Scientist: The target is a bacterial ATP-grasp domain-containing protein: MAGRIITDNRTLFADFHSLKAGDIVVGRIRLHAGEESLLLDLVSRGIYLIPSAISQLCSRSKALQARLLGEFMGPGTGVAYDQHDMLRLVGAFSEATPVICKLDRANGGIGILRFASIEDVYTQAVLGNLRFPFVVQPFYPDCKDVRVVVLGEKVEAYERYNPNNFRQNLHFGGVSRPWSLSDMQTAICRRIMARADFPYAHIDLLVPPTGEVWLTEINLRGGLQGAVLTQQDYLQQVEKVHRQLVAELTGRQEN

The starting design is a 63-residue minibinder: SEKYRILKIFSAQKKYDAYNMDHYVKYLAIVEDEDGNILLVFLYTFDDGQWDGDILQVLRKAN

Structure prediction before any mutation:
């Protein structure tokens, strides 16, 4: 038996206490900071979420991404939750290696900080200038930066050579360097998405000269600067994936 | 950051943003960029304050 299908945040929160097992919420639930446990409440009541609760949480938290998806990330990636973690990380990192810190809830490049050494990170953390949690990893030199946009069966990958394109919210499609995913790269993207149940994603990869593939970030929604996909196509494809997943759920429930 | 001057809006349609579970507005418009190019565009304004757009055609005018 199919439950209610909720597709807007006002209806969701107006009816929040009356939702029942078998109801379906379709879309990203608007949450204030600290409200993430509302996703757990909905799931515990037997309410279906599209995208899944875990994908919505994973898309909000770089620390959670590193915890769930660390096996796909560059070597030496860790998470600092407190000063004790920082002590362990200082012991694990080379003193001469630059370090990247990724703040847990910052978007895009705003929360990515570069330091000359792990000792510099430790000092900033002790001074209270870095709020826990954050991801810590070595700087990986000479990598290509590849964005992969996956929208159901549609997949587009491109190399992000010039980040200045972010200032152009207007785009004419196909102005980037296209990237042909290898079979290995495709399989890794599928595994990443499956691990956190992403039905669609923007996947950011680093590709070192050795040809390995390292996850840097995954989000449910992101920019299309440089992509052939237009915003119109993107918006339509997300709706299509949602409809397909709802149909699969309601068909399964009828049996 | 680049700035665009809206020269004319032909239409505005309120549409549902299936991802954000809310709405956005899609404008059909002519804009001028910082270089003086005249562009026919779709502009998308989302309820979280973000915007984006598609360039449909470059209508450039020399003055």

Where do they meet?

Colleague: Every structure and binding outcome here comes from computational prediction, not measurement. Binder Met21 nestles among target residues 6–9 and 25–29, and binder Tyr19 lies against target Arg28, Tyr200, Leu220 and Arg221. The binder's strands also cover the target helix bearing Gln231 and Leu235, and reach the target loop from Gln168 to Phe172.

Scientist: What does L56M do in the binder's fourth strand?

Colleague: It is strongly disfavored by the calculation. Leu56 only grazes target Phe172, yet with the more flexible methionine the binder cannot be placed reliably. That faint contact doesn't explain so large an effect.

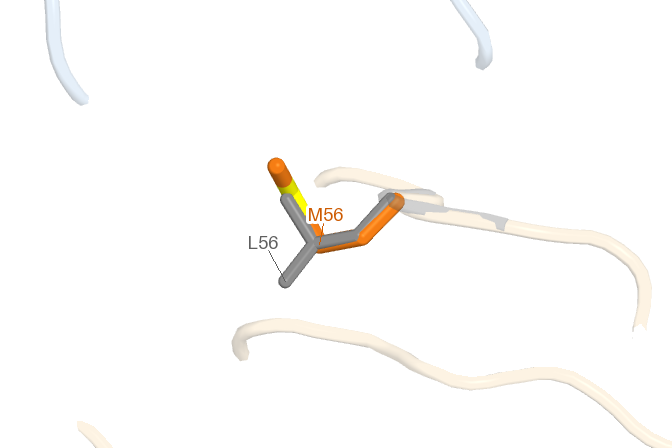
L56M laid onto the parent's pose, with the old side chain gray and the new one orange; target residues, blue in other close-ups, are too distant to appear. Here and below, any dashes link polar atoms that lie close in one sampled model; a bond that most other predictions lack is treated as absent in the text.

Scientist: And D48E, in a binder loop?

Colleague: It performs about like the parent sequence in silico and isn't kept. Neither acidic side chain holds a lasting contact with the target. The pose shifts and some packing disappears, including binder Tyr4 against target Leu170, without evident net cost.

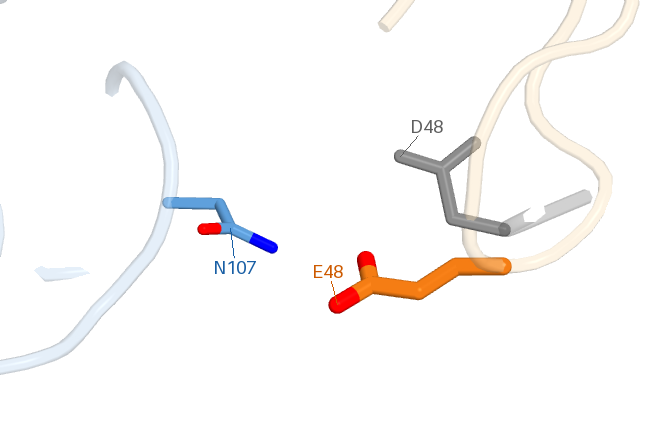
D48E, shown with target Asn107.

Scientist: What about the loop substitution Y19E?

Colleague: It is predicted to destabilize the complex greatly. Tyr19 shares a backbone hydrogen bond with target Arg28 and rests against that residue, Tyr200, Leu220 and Arg221. With glutamate, no dependable pose emerges. The arginines might seem to invite an acid, but this patch probably needs a broad, uncharged packing surface.

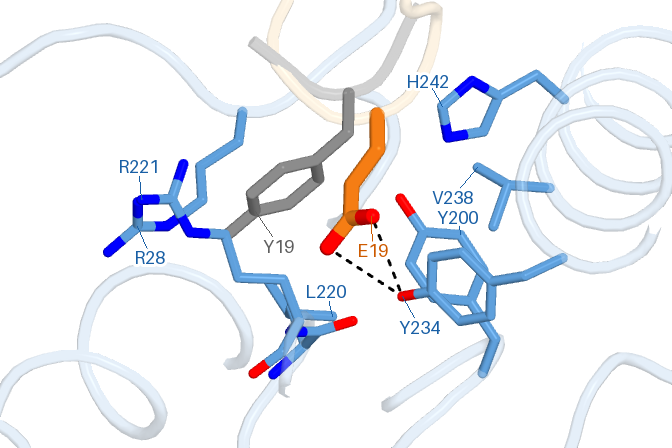
Y19E among target Arg28, Tyr200, Leu220, Arg221 and their neighbors.

Scientist: How does M21Q fare, in the second strand?

Colleague: It underperforms badly in silico. Met21 fits against target Ile6 through Asn9 and Val25 through Ile29, with a backbone hydrogen bond to Asn9. The variant has no convincing placement. Glutamine is similar in length, so the likely problem is burying its polar amide where a nonpolar thioether sat.

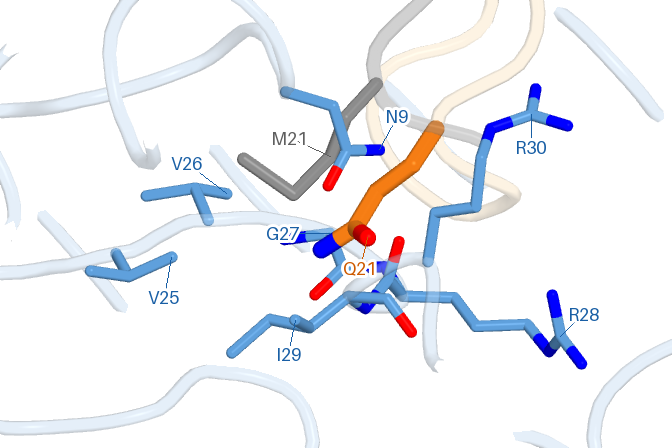
M21Q laid onto the parent's pose, with target Asn9 and Val25 through Arg30.

Scientist: What happens with D47S, in the loop after the third strand?

Colleague: It outperforms in silico and becomes the parent sequence. Asp47 forms a salt bridge with target Arg30, whereas serine makes no persistent contact. Binder Phe46 gains packing against target Gln231, while binder Ala18 loses its packing and Gly53 and Ile55 lose backbone hydrogen bonds to the target. Exposed salt bridges often contribute little, but these contacts don't account for the gain.

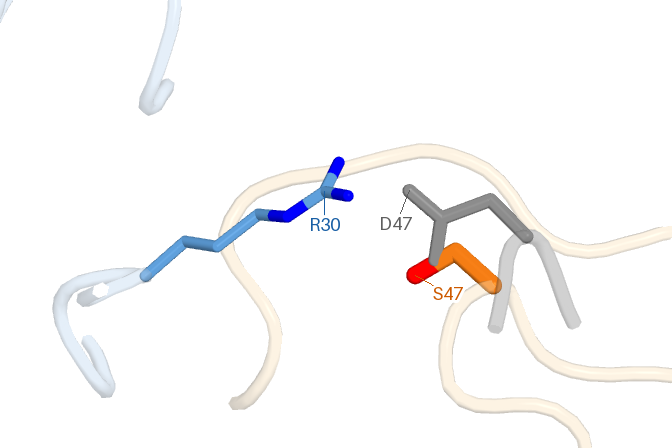
D47S, shown with target Arg30.

Scientist: And M21E together with N37S, in the third strand?

Colleague: The calculation heavily disfavors the pair. The binder adopts a different pose, with Glu21 out of the methionine's pocket, forming a salt bridge with target Arg28 and a hydrogen bond with target Ser59. Ser37 loses the packing that Asn37 has against target Phe172. The pocket plausibly rejects a charge, though either substitution could contribute.

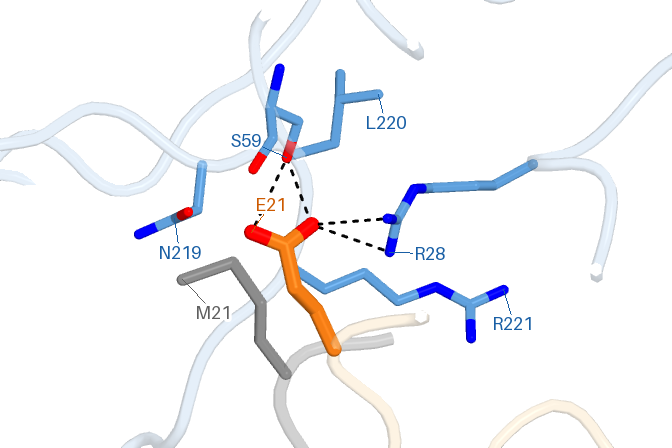
M21E with the parent laid onto the new pose, near target Arg28, Ser59 and Asn219.

Scientist: What about Y19I combined with G53P, in the fourth strand?

Colleague: This variant underperforms the parent sequence in silico. Ile19 keeps the backbone hydrogen bond to target Arg28 and still touches Arg221, but trades the ring's other packing for target Tyr234 and Val238. Gly53 brushes target Leu170, while proline, which generally suits strands poorly, has no stable contact. New polar contacts elsewhere, including a salt bridge from binder Asp48 to target Arg28, apparently don't compensate. The two substitutions' effects can't be separated.

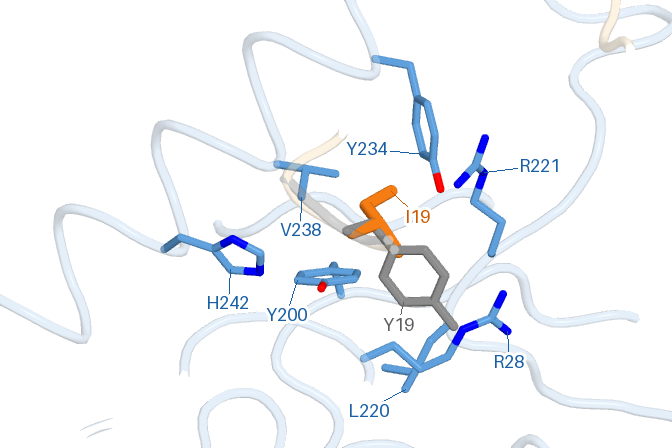
Y19I with target Arg28, Tyr200, Arg221, Tyr234 and Val238.

Scientist: How about M21K with the third-strand substitution F42S?

Colleague: Together they are predicted to destabilize the complex severely, leaving no trustworthy pose. Lysine would bring a positive charge into the pocket that Met21 fills. Phe42 only skims target Gln232, though removing its ring might disturb the binder's own packing, so lysine may not be solely responsible.

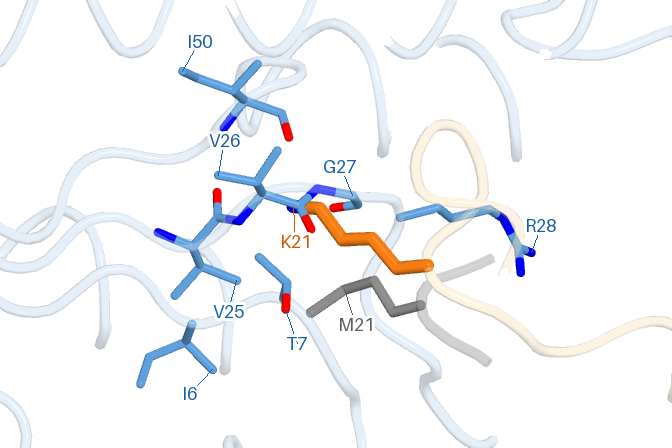
M21K laid onto the parent's pose, near target Ile6, Thr7, Val25 through Arg28 and Ile50.

Scientist: What does Y44W do in that same third strand?

Colleague: It is disfavored by the calculation. Tyr44 lies against both Gln231 and Leu235 of the target helix, and tryptophan retains only Gln231. Binder Phe46 loses its packing on that helix, and binder Lys26 its hydrogen bond to target Gln232, although binder Ile55 gains contact with target Phe172. The larger ring seems to unsettle its neighbors' fit.

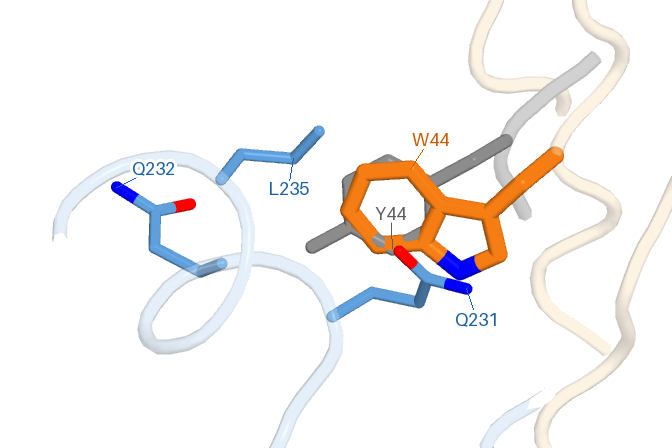
Y44W beside target Gln231, Gln232 and Leu235.

Scientist: And Y4V, near the binder's N-terminus?

Colleague: It underperforms by a wide margin in silico. Tyr4 leans on target Leu170 and hydrogen-bonds to its backbone. Valine is shorter and has no polar side-chain group, and the variant finds no reliable pose. Giving up that hold on Leu170 with nothing to replace it may be the cause.

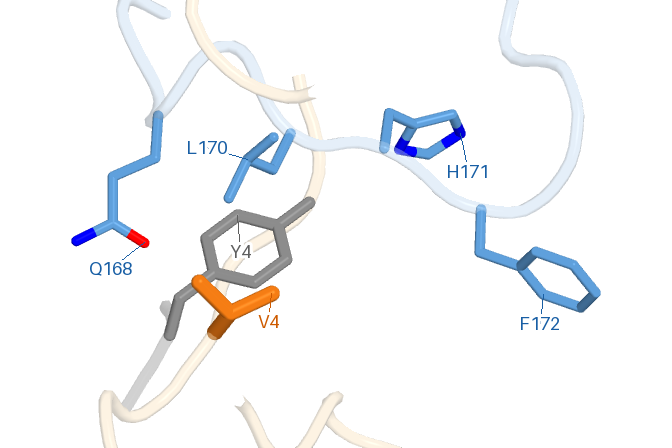
Y4V laid onto the parent's pose, with target Gln168, Leu170, His171 and Phe172.

Scientist: What comes of I55M, in the fourth strand?

Colleague: The calculation is essentially indifferent, so isoleucine stays. Ile55 lightly touches target His171 and Phe172, and the longer methionine settles against Phe172. Sulfur suits aromatic rings, but the cost of ordering a flexible side chain may cancel the benefit.

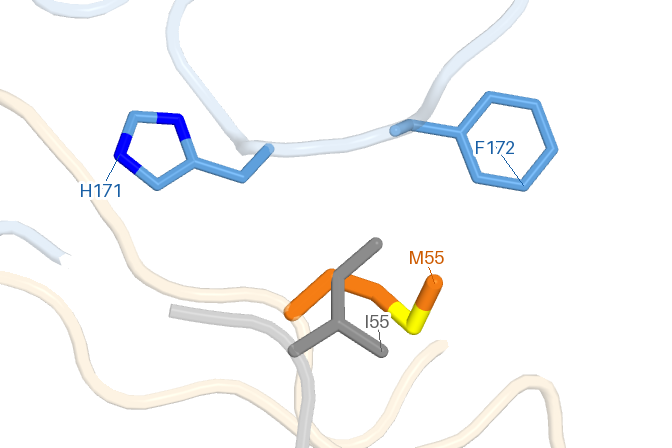
I55M beside target His171 and Phe172.

Scientist: What about Y4N together with D33N, in the second strand?

Colleague: The pair is predicted to stabilize the complex, and both join D47S in the parent sequence. Asn4 gives up the tyrosine's hold and merely brushes target Gln168 through Leu170. However, where Asp33 only grazes target Phe172, Asn33 packs against Leu170 and hydrogen-bonds to its backbone. Binder Glu34 and Asp35 also gain hydrogen bonds to target His171. Asparagine can donate a hydrogen bond that aspartate cannot, so Asn33 may take over Tyr4's role, though neither substitution is tested alone.

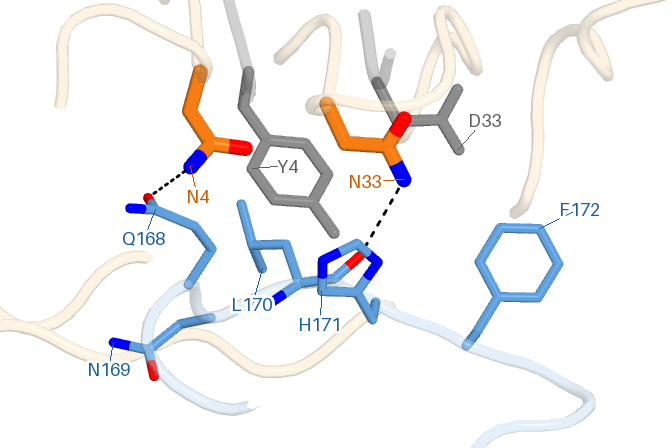
Y4N and D33N with target Gln168 through Phe172.

Scientist: How does the loop substitution D35E compare?

Colleague: Predicted stability is about unchanged, and it isn't carried forward. Glu35 hydrogen-bonds to target His171 just as aspartate does, while binder Glu34 loses its own bond to that histidine. Either acid appears to serve here.

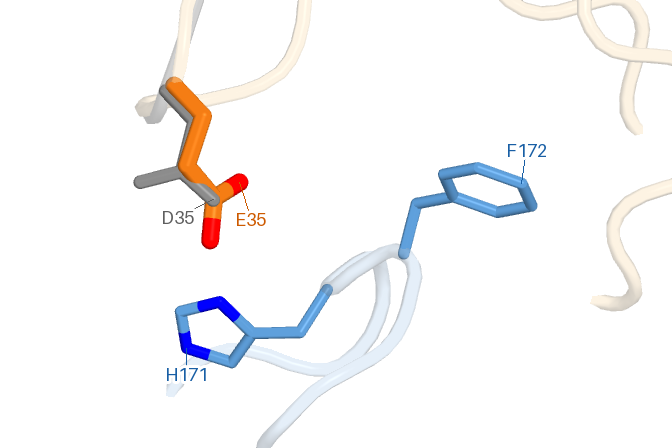
D35E beside target His171 and Phe172.

Scientist: What if M21K is paired with the fourth-strand substitution D52E?

Colleague: That variant is sharply disfavored by the calculation. In the parent sequence, Met21 fills its pocket and Asp52 rests against target Gln231; with both replaced, the binder has no credible placement. D52E may contribute, but every variant that puts a polar or charged residue at position 21 fares far worse, which points toward the lysine.

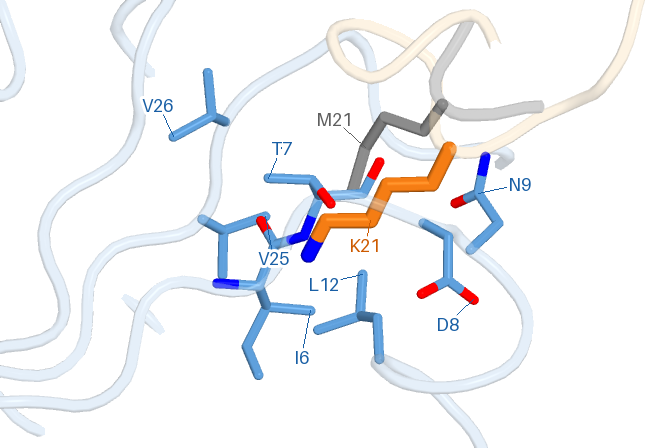
M21K laid onto the parent's pose, with target Ile6 through Asn9, Leu12, Val25 and Val26.

Scientist: And E34D, in the loop after the second strand?

Colleague: It comes out roughly level in silico, so the parent sequence stands. Glu34 hydrogen-bonds to target His171 and rests against it, whereas the shorter aspartate touches target Asn169 instead. That particular hydrogen bond therefore looks dispensable.

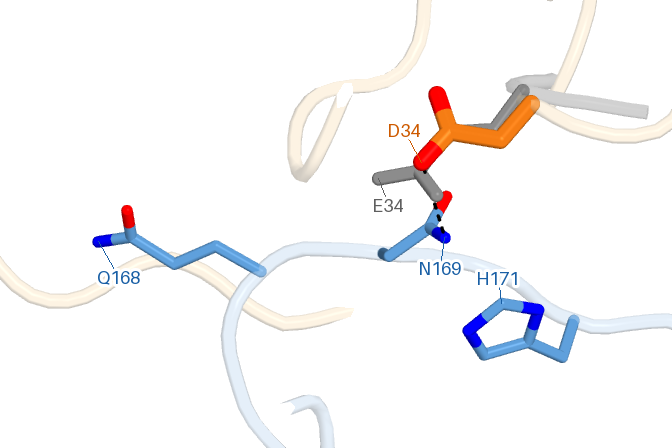
E34D with target Gln168, Asn169 and His171.

Scientist: Which design is best overall?

Colleague: The one carrying Y4N, D33N and D47S, which far outperforms the starting design in silico and has a confidently predicted interface: SEKNRILKIFSAQKKYDAYNMDHYVKYLAIVENEDGNILLVFLYTFSDGQWDGDILQVLRKAN

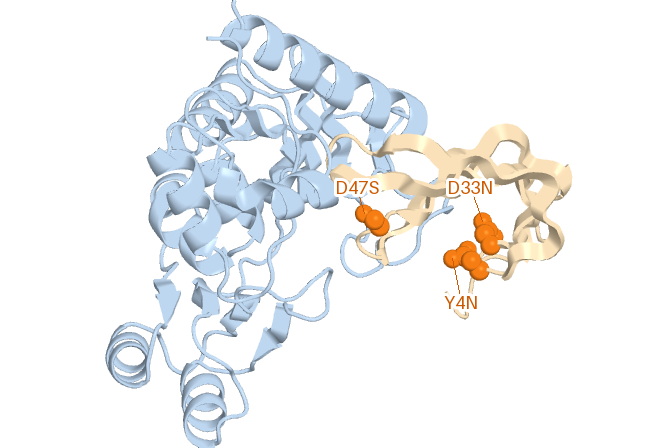
The whole final complex, with the target pale blue, the binder pale orange and the side chains from Y4N, D33N and D47S as orange spheres.

Scientist: So what does this target want from a binder?

Colleague: The predictions favor two anchors: a nonpolar methionine at binder position 21, in the pocket formed by target residues 7–9 and 25–29, and a broad aromatic ring at 19, against target Arg28, Tyr200, Leu220 and Arg221. Binder Tyr24, Tyr44 and Phe46 cover the target helix around Leu235, with tyrosine preferred to tryptophan at 44.

They also appear to favor a side chain that both packs against target Leu170 and hydrogen-bonds to its backbone, supplied in the best design by binder Asn33. Nearby there is more latitude, since either acid is tolerated at binder 34 or 35, and methionine at 55. The salt bridge from binder 47 isn't needed, and serine is favored there.

The calculations argue against polar or charged residues at 21, an acid at 19, and giving up the hold on target Leu170 without a replacement. They also favor keeping binder Leu56, a reminder that a residue with little target contact isn't necessarily free to change.